# Nanobody side chains at a helical face of RefZ

The site on RefZ, the forespore capture DNA-binding protein of Bacillales, poses a mixed chemical problem. Its helices present aromatic rings alongside acidic and basic side chains, so a binder has to cover greasy surface while finding partners for the polar groups that it takes out of water.

Target sequence: MRKNSKAAIIDAAIYLFNTKGFNGTSVRDIAARADVNAANISYYFQNKNGLLENCFTVFFESYLKELEKGFSFLEYGPEYCLNAMVENVLRYQCENIQLTRFILREMTIDSQVVREIMSTYHVKERYMFKKVLEAGIENGEFKKHSVQYSILQLKGLLQMPFLNTHYVTEVLHVQPHEKYFADKYSDEISHWIKGTLCTEQQAHQKMLINI

Starting binder, a nanobody of 126 residues: EVQLVESGGGVVQPGGSLRLSCAASGFDLSENNMYWYRQAAGIERELIASILRSGLTFYVKSVKGRFTISRDNSENTMYLQMNSLRAEDTGLYYCAKPPPGSGFFEAGRPEYIDYWGQGTLVTVSS

The two are predicted to dock like this:
């Protein structure tokens, strides 16, 4: 099935933004890679900044959808729910690794687009993490702790494999693009959640079950 | 070719114990996340216990502390040790395998499961 011109332009932009940088990529470069007329880019996105804004929207709408799917597991309990949220987001990031790398790098710039993302998507993300963590504290699954700092720690764990690519791949020899990375690293985060956030009663019951 | 065969069900008095087995064929159990579900009469299948490839386990509240999931990779078999059984534990017990590439926690919902065994009946009655 042939992609429509809009999708082809977005895919080309993501590739080029990652390989040549945002400033190093021209609209003509994108049109050539997408096999479209440059006028199509103007029609759909107006300019390179409009295309950038669309990349942010595509990423965060899907990211939030995956986070919401994980949040729907709250009825299974806060620990399970938090793990489902982490798993869903991590798998999304790995499945869209080039877009993830680009977006996370661009989020370090204080720009109007970044401020808009903060006010629309990150507030919703914080709400869901806050609800799960508070529910776990209330029902005894999680230790009493600073919710804000726990969210900060979780965000750090989720983002690090995609931010400093050379350190991750060449120093640590961890390959986020490889098959099974998302599952293995999700498992590592699950161990961290149990060891760091869970009460000893919650963690101890599972540790007593060996053999 | 994937096949899951549960065994070990039976009739037991409250407070008793049973050990269920799930013999797997057509895939390596050690390379897959695996799940135990149960179905009481008139109720949808519910997750009760699960085990990651790595060996990390999760249990629902109603069985935590009483049930233990484990596996023997050399026999390609998963187990559910059930202690302190209650009348509410009566039902059909299924082992389950999700499709390749599914998330471990996502597959805790039965609609995400690809393969089921035929079930083994556990009856807890006085």
């Amino acid at each position: 099935m042939r992609k429509n011109s809009k999708a082809a332009i977005i895919d080309a932009a993501i590739y080029l933004f990652n390989t040549k940088g945002f400033n190093g990529t021209s609209v003509r470069d994108i049109a050539a890679r997408a096999d479209v007329n440059a006028a199509n880019i103007s029609y759909y996105f107006q300019n390179k900044n409009g295309l950038l804004e669309n990349c942010f929207t595509v990423f965060f709408e899907s990211y939030l959808k995956e986070l919401e799917k994980g949040f729907s597991f709250l009825e299974y309990g806060p620990e399970y729910c938090l793990n489902a949220m982490v798993e869903n987001v991590l798998r999304y990031q790995c499945e869209n690794i080039q877009l993830t790398r680009f977006i996370l790098r661009e989020m370090t710039i204080d720009s109007q687009v970044v401020r808009e993302i903060m006010s629309t998507y990150h507030v919703k993300e914080r709400y869901m993490f806050k609800k799960v963590l508070e529910a776990g504290i209330e029902n005894g699954e999680f230790k009493k702790h600073s919710v804000q700092y726990s969210i900060l720690q979780l965000k750090g764990l989720l983002q690090m494999p995609f931010l400093n690519t050379h350190y991750v791949t060449e120093v640590l020899h961890v390959q986020p693009h490889e098959k099974y990375f998302a599952d293995k690293y999700s498992d590592e985060i699950s161990h961290w959640i149990k060891g760091t956030l869970c009460t000893e009663q919650q963690a101890h019951q599972k540790m007593l079950i060996n053999i | 070719e994937v096949q899951l065969v549960e065994s070990g069900g039976g009739v037991v008095q409250p407070g008793g114990s049973l050990r269920l087995s799930c013999a797997a064929s057509g895939f390596d159990l050690s390379e897959n996340n695996m799940y135990w579900y149960r179905q009481a009469a008139g109720i949808e299948r519910e997750l009760i216990a699960s085990i990651l490839r790595s060996g990390l386990t999760f249990y629902v509240k109603s069985v935590k502390g009483r049930f233990t999931i484990s596996r023997d990779n050399s026999e390609n078999t998963m187990y559910l040790q059930m202690n302190s059984l209650r009348a509410e534990d009566t039902g059909l017990y299924y082992c389950a395998k999700p499709p390749p590439g599914s998330g471990f926690f996502e597959a805790g919902r039965p609609e995400y499961i690809d393969y089921w065994g035929q079930g083994t009946l556990v009856t807890v009655s006085s």

All structures and changes in binding here come from computation, not from measurement. Residues are numbered sequentially along each chain, not by an antibody scheme. Every swap is in the binder, and each trial is compared with the reference, the best design up to that point.

## 1. Positions 54, 57 and 106

This trial puts aspartate in place of Ser54, valine in place of Thr57 and lysine in place of Glu106. In CDR2, Ser54 hydrogen-bonds to target Asp187 and Thr57 grazes target Lys206. In CDR3, the backbone of Glu106 bonds to target Glu87.

With these swaps, predicted binding goes down sharply. No reliable pose emerges to show new contacts. Aspartate may repel target Asp187, and lysine reverses a charge in CDR3, but the effects cannot be separated.

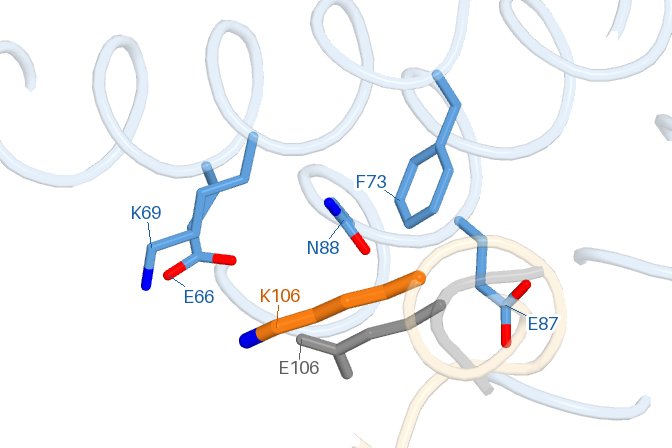
Lysine (orange) in place of Glu106 (gray), with target residues including Lys69, Phe73, Glu87 and Asn88 in blue. In every panel, a dashed line is a polar contact in that particular model; the description keeps to bonds found in a majority of the models.

## 2. Position 58

The swap is tryptophan in place of Phe58, a CDR2 residue that rests against target Glu79.

In the calculation, this appears to compromise binding severely. The variant cannot be placed on the target with confidence. The double ring may be too large for the space that phenylalanine occupies.

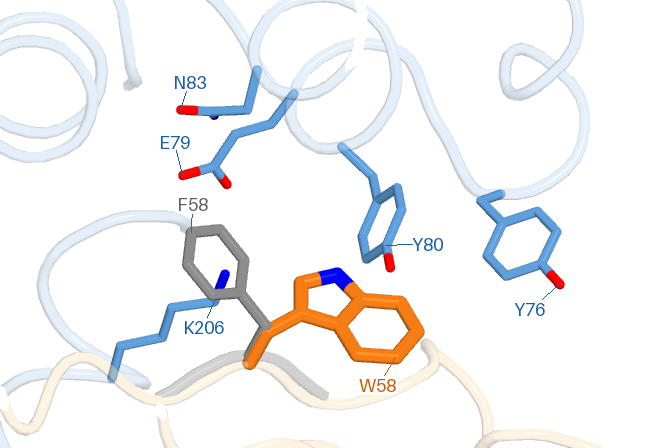
Tryptophan in place of Phe58, laid onto the earlier design's pose near target Tyr76, Glu79 and Tyr80.

## 3. Position 106

Aspartate goes in place of Glu106, whose backbone hydrogen-bonds to target Glu87.

Modelled binding moves far downward from the reference, and the binding mode becomes uncertain. Aspartate keeps the charge but is one carbon shorter, which suggests that charge alone is insufficient. Glutamate's reach, or its effect on the loop's shape, may matter.

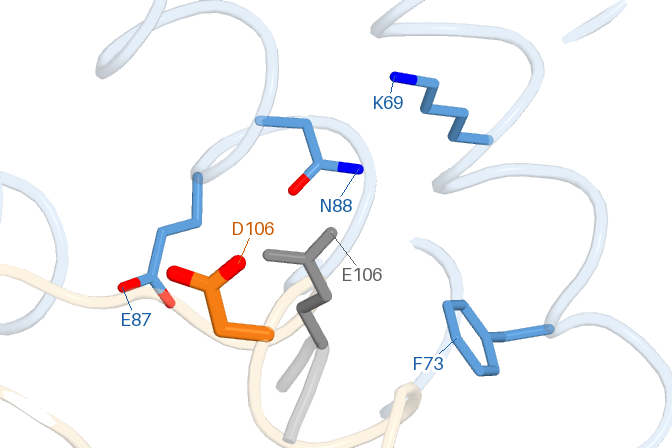
Aspartate in place of Glu106, with target Lys69, Phe73, Glu87 and Asn88.

## 4. Position 102

Threonine goes in place of Ser102, a CDR3 residue in glancing contact with target Arg91.

Per the model, this probably enhances recognition of the target, and the Thr102 variant becomes the reference. Threonine also only brushes target Arg91, while binder Leu52 loses its packing against target Asp187. The contacts do not explain the gain, though a branched side chain might steady the loop.

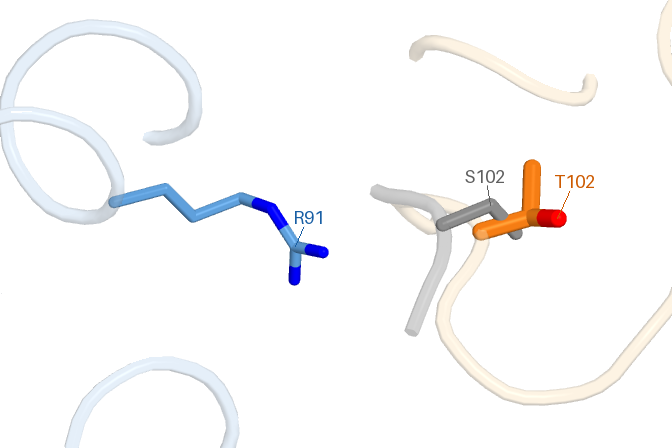
Threonine in place of Ser102, beside target Arg91.

## 5. Position 108

Proline goes in place of Gly108, whose backbone links CDR3 to target Tyr76 by a hydrogen bond.

The variant is predicted to engage the target far less strongly than the reference does, and it has no dependable pose. Glycine takes little room and allows backbone angles that other residues resist. Proline offers neither feature and also lacks a backbone NH, so it may disrupt the approach to the tyrosine.

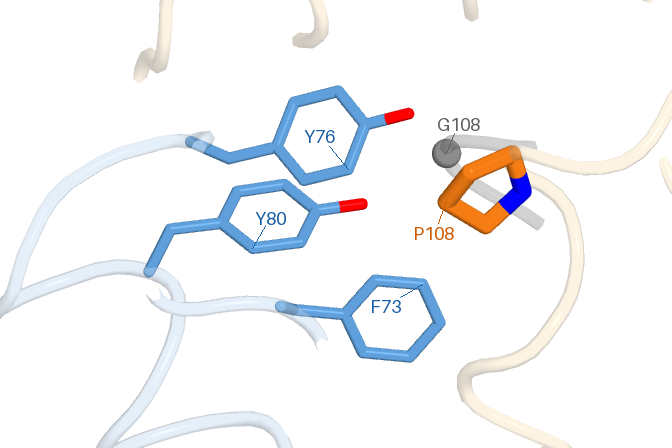
Proline in place of Gly108, with target Phe73, Tyr76 and Tyr80.

## 6. Positions 57, 103 and 109

The swaps are alanine in place of Thr57, histidine in place of Gly103 and phenylalanine in place of Arg109. Thr57 skims target Lys194 and Ile209, and Gly103 skims target Glu87 and Arg91. Arg109, in CDR3 like Gly103, hydrogen-bonds to the backbone and side chain of target Ser72 and lies against target Phe73.

If you make these swaps together, predicted binding goes down steeply. No convincing complex forms. Phenylalanine cannot supply arginine's side-chain hydrogen bonds, and histidine may crowd the loop, but neither cause is isolated.

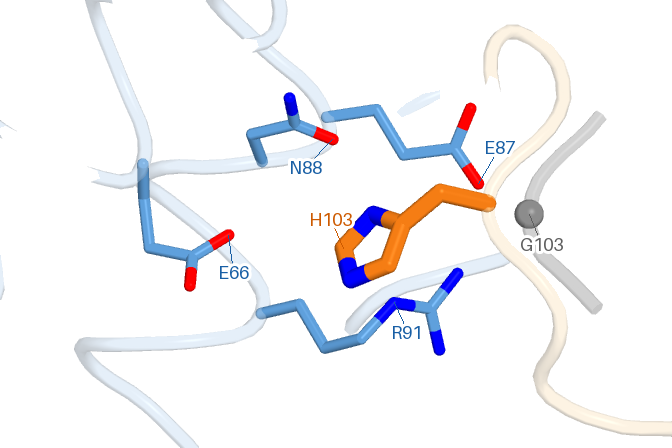
Histidine in place of Gly103, with target Glu66, Glu87, Asn88 and Arg91.

## 7. Position 57

Histidine goes in place of Thr57, which lies just within reach of target Lys194 and Ile209.

The swap appears to compromise computed binding. Histidine settles against target Ile209, and binder Leu52 regains its packing with target Asp187. These added contacts do not account for the decline; fitting the ring may cost more than it returns.

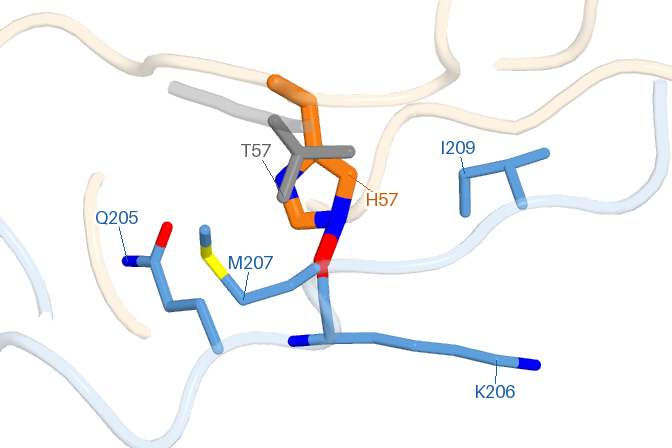
Histidine in place of Thr57, with target Gln205, Lys206, Met207 and Ile209.

## 8. Position 56

Tryptophan goes in place of Leu56, a CDR2 residue nestled among target Ser190, His191, Lys194 and Lys206.

Relative to the reference, modelled binding moves downward. Tryptophan hydrogen-bonds to target His191 and packs with target His191 and Lys206, but no longer with the other two. Binder Leu52 again meets target Asp187, and binder Lys64 gains a salt bridge to target Glu79. The flat ring plausibly fits this patch less well than leucine, despite the new bonds.

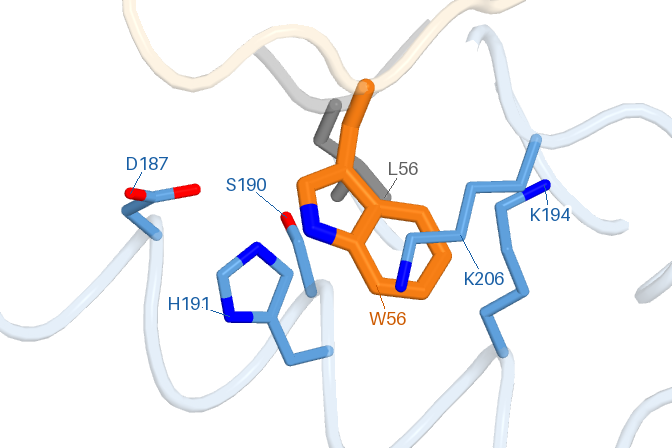
Tryptophan in place of Leu56, with target Ser190, His191, Lys194 and Lys206.

## 9. Position 106

This time histidine goes in place of Glu106, the residue bonded through its backbone to target Glu87.

Per the model, this probably impairs recognition greatly, leaving no trustworthy pose. Histidine has neither glutamate's negative charge nor its flexible shape. Together with the aspartate result, this suggests that the position needs an acid of a particular length.

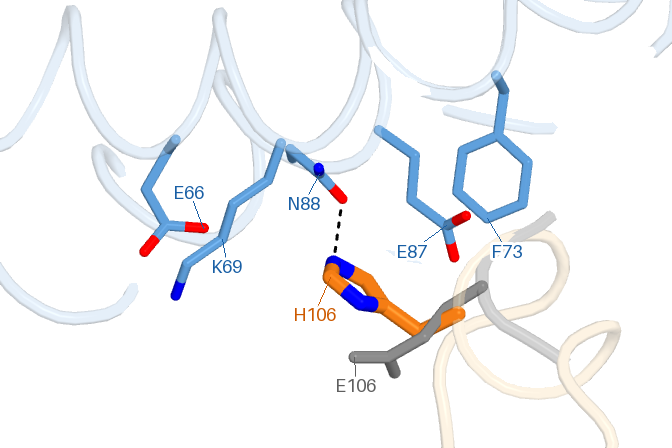
Histidine in place of Glu106, with target Lys69, Phe73, Glu87 and Asn88.

## 10. Position 57

The only swap is alanine in place of Thr57, which lightly touches target Lys194 and Ile209.

The variant is expected to engage the target about as strongly as the reference, which keeps threonine. Alanine retains just a faint contact with target Lys194. The threonine side chain seems to contribute little, so the loss in trial 6 more likely comes from the CDR3 swaps.

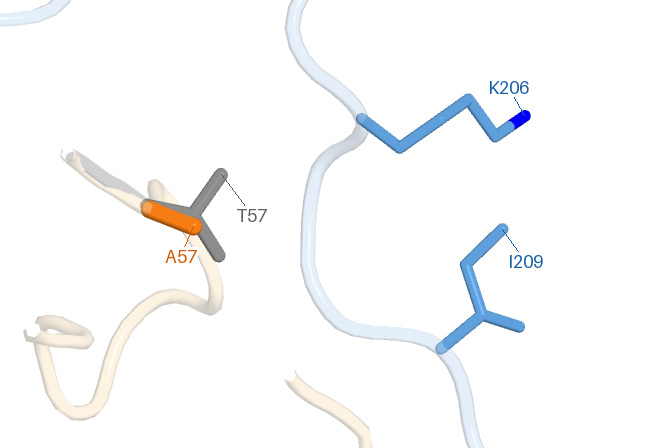
Alanine in place of Thr57, with target Lys206 and Ile209.

## 11. Positions 105, 108 and 109

CDR3 receives histidine in place of Phe105, leucine in place of Gly108 and phenylalanine in place of Arg109. Phe105 sits against target Tyr80, Asn83, Ala84 and Glu87, and its backbone bonds to the tyrosine and the glutamate. Gly108 bonds to target Tyr76, and Arg109 holds target Ser72 and Phe73.

With all three swaps, predicted binding goes down a long way, and the complex is poorly defined. A more polar ring, added bulk and lost hydrogen-bond donors could each contribute.

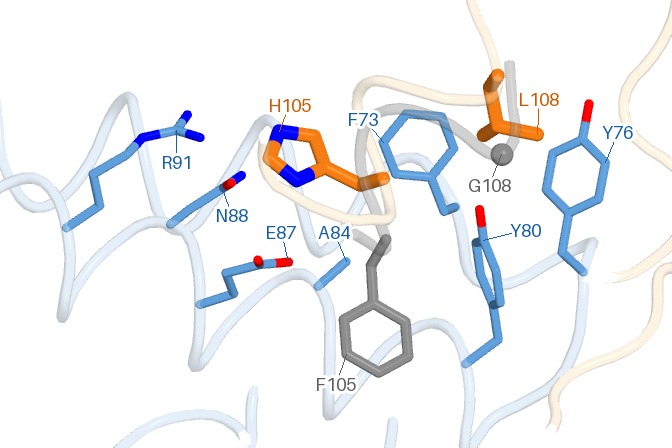
Histidine in place of Phe105 and leucine in place of Gly108, with target Phe73, Tyr76, Tyr80, Ala84 and Glu87.

## 12. Position 106

Aspartate again goes in place of Glu106, now in a binder carrying Thr102. The glutamate backbone still bonds to target Glu87 in this reference.

The swap appears to compromise predicted binding heavily, again without a settled pose. Thr102 evidently does not make up for the shorter acid.

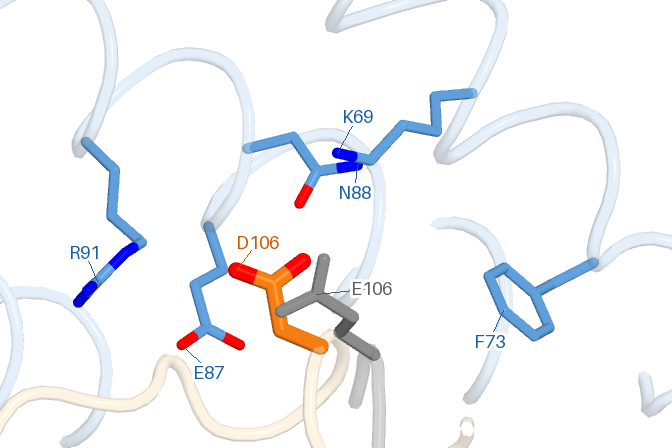
Aspartate in place of Glu106, with target Phe73, Glu87, Asn88 and Arg91.

## 13. Position 103

Proline goes in place of Gly103, which makes only passing contact with target Glu87 and Arg91.

Modelled binding moves upward, and Pro103 joins Thr102 in the reference. The proline ring packs against both of those target residues. Binder Thr57 gains a backbone hydrogen bond to target Lys194, binder Phe58 leans on that lysine, and binder Val60 meets target Tyr76. Binder Glu106 loses its backbone bond to target Glu87.

Proline likely adds contact surface while holding the loop in a useful shape. The contrast with Gly108 suggests that two glycines in one loop can have very different roles.

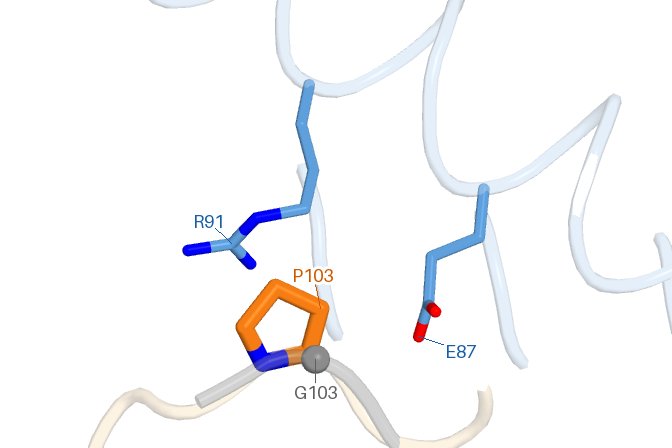
Proline in place of Gly103, with target Glu87 and Arg91.

## 14. Position 108

Valine goes in place of Gly108, the backbone partner of target Tyr76.

The model indicates that this probably impairs recognition severely, and it gives no secure placement. Valine keeps the backbone NH that proline lacks, so the loss of that group cannot explain both results. A need for glycine's small size or backbone freedom would.

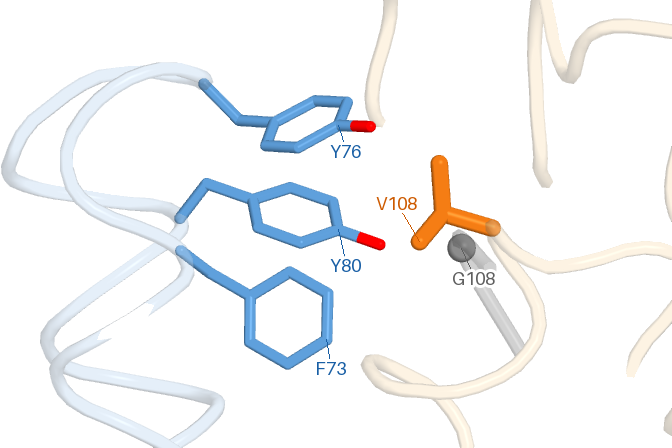
Valine in place of Gly108, with target Phe73, Tyr76 and Tyr80.

## 15. Position 110

Alanine goes in place of Pro110, a CDR3 residue with no lasting contact with the target.

The variant is predicted to engage the target about as strongly as the reference, which stays unchanged. Alanine makes no consistent contact either, and the loop seems not to depend on a ring here.

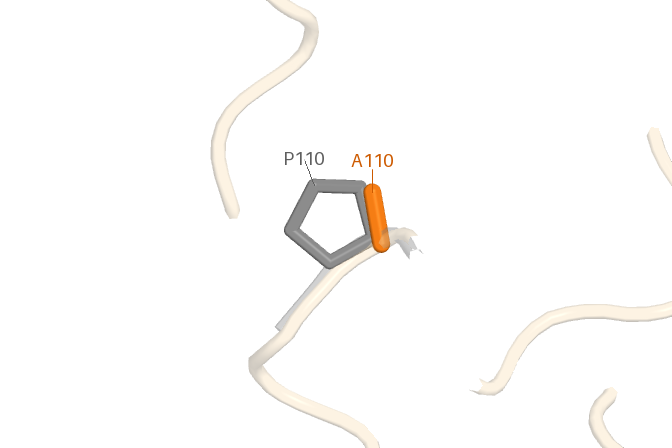
Alanine in place of Pro110, with no target residue near enough to draw.

## 16. Positions 52, 53 and 110

This trial puts asparagine in place of Leu52, lysine in place of Arg53 and alanine in place of Pro110. Leu52, in CDR2, grazes target Asp187, and the other two have no persistent target partner.

If you make these swaps, predicted binding goes up, and all three enter the reference. Binder Asn52 hydrogen-bonds to target Asp187, binder Lys53 brushes target Asp183, and binder Ala110 still has no regular partner. Binder Leu56 trades its packing with target Ser190 and Lys194 for target Asp187, and binder Phe58 loses its packing with target Glu79.

An amide should suit a carboxylate better than leucine does, making Asn52 a plausible source of the gain, but no variant tests it alone.

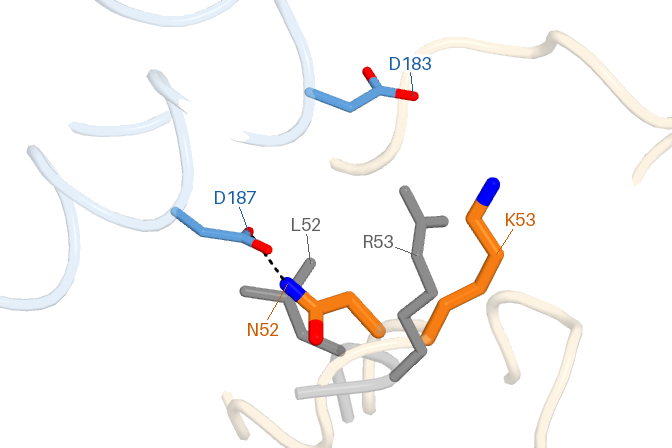
Asparagine in place of Leu52 and lysine in place of Arg53, with target Asp183 and Asp187.

## 17. Positions 54, 105 and 108

The swaps are lysine in place of Ser54, tyrosine in place of Phe105 and leucine in place of Gly108. Ser54 bonds to target Asp187, Phe105 covers target Tyr80, Asn83, Ala84 and Glu87, and the Gly108 backbone bonds to target Tyr76.

In the calculation, the combination appears to compromise binding drastically, and no clear pose results. Given trials 5 and 14, losing Gly108 could be enough, so the individual effects of lysine and tyrosine remain unknown.

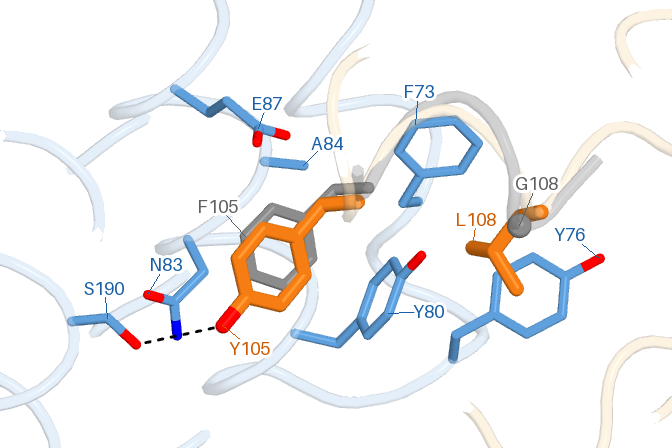
Tyrosine in place of Phe105 and leucine in place of Gly108, with target Tyr76, Tyr80, Asn83, Ala84 and Glu87.

## The resulting design

The best design overall is the variant from trial 16, carrying Asn52, Lys53, Thr102, Pro103 and Ala110. Its predicted binding is far better than that of the start, and its interface is modelled with confidence.

Final sequence: EVQLVESGGGVVQPGGSLRLSCAASGFDLSENNMYWYRQAAGIERELIASINKSGLTFYVKSVKGRFTISRDNSENTMYLQMNSLRAEDTGLYYCAKPPPGTPFFEAGRAEYIDYWGQGTLVTVSS

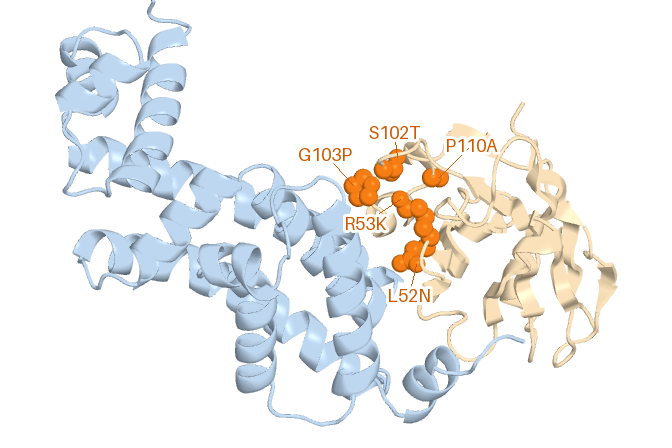
The whole final complex, with the target pale blue, the binder pale orange and the side chains that differ from the start as orange spheres.

## What RefZ wants from a binder

The predictions favor a CDR3 that presents its backbone to the target's side chains. Binder Gly101, Phe104, Phe105 and Gly108 make backbone hydrogen bonds across target Arg91, Glu87, Tyr80 and Tyr76. Threonine at binder position 102 and proline at 103 are each preferred, perhaps because they steady this arrangement.

Binder position 108 favors glycine, and 106 favors glutamate, which in the final model lies against target Phe73 and bonds to target Asn88. Binder Phe105 supplies a broadly packed aromatic ring, and binder Arg109 a long hydrogen-bond donor reaching target Ser72 and Phe73. Both look worth keeping, though they are swapped only in combinations.

In CDR2, the predictions favor small, neutral hydrogen-bond donors at 52 and 54, facing target Asp187, with leucine at 56 and phenylalanine at 58. The binder's framework adds Leu47, Val60 and Lys61 around target Tyr76, and its Lys64 forms salt bridges with target Glu79 and Glu141.

Binder positions 57 and 110 tolerate alanine. The predictions argue against enlarging 56, 57 or 58, shortening or replacing the acid at 106, and giving 108 a side chain.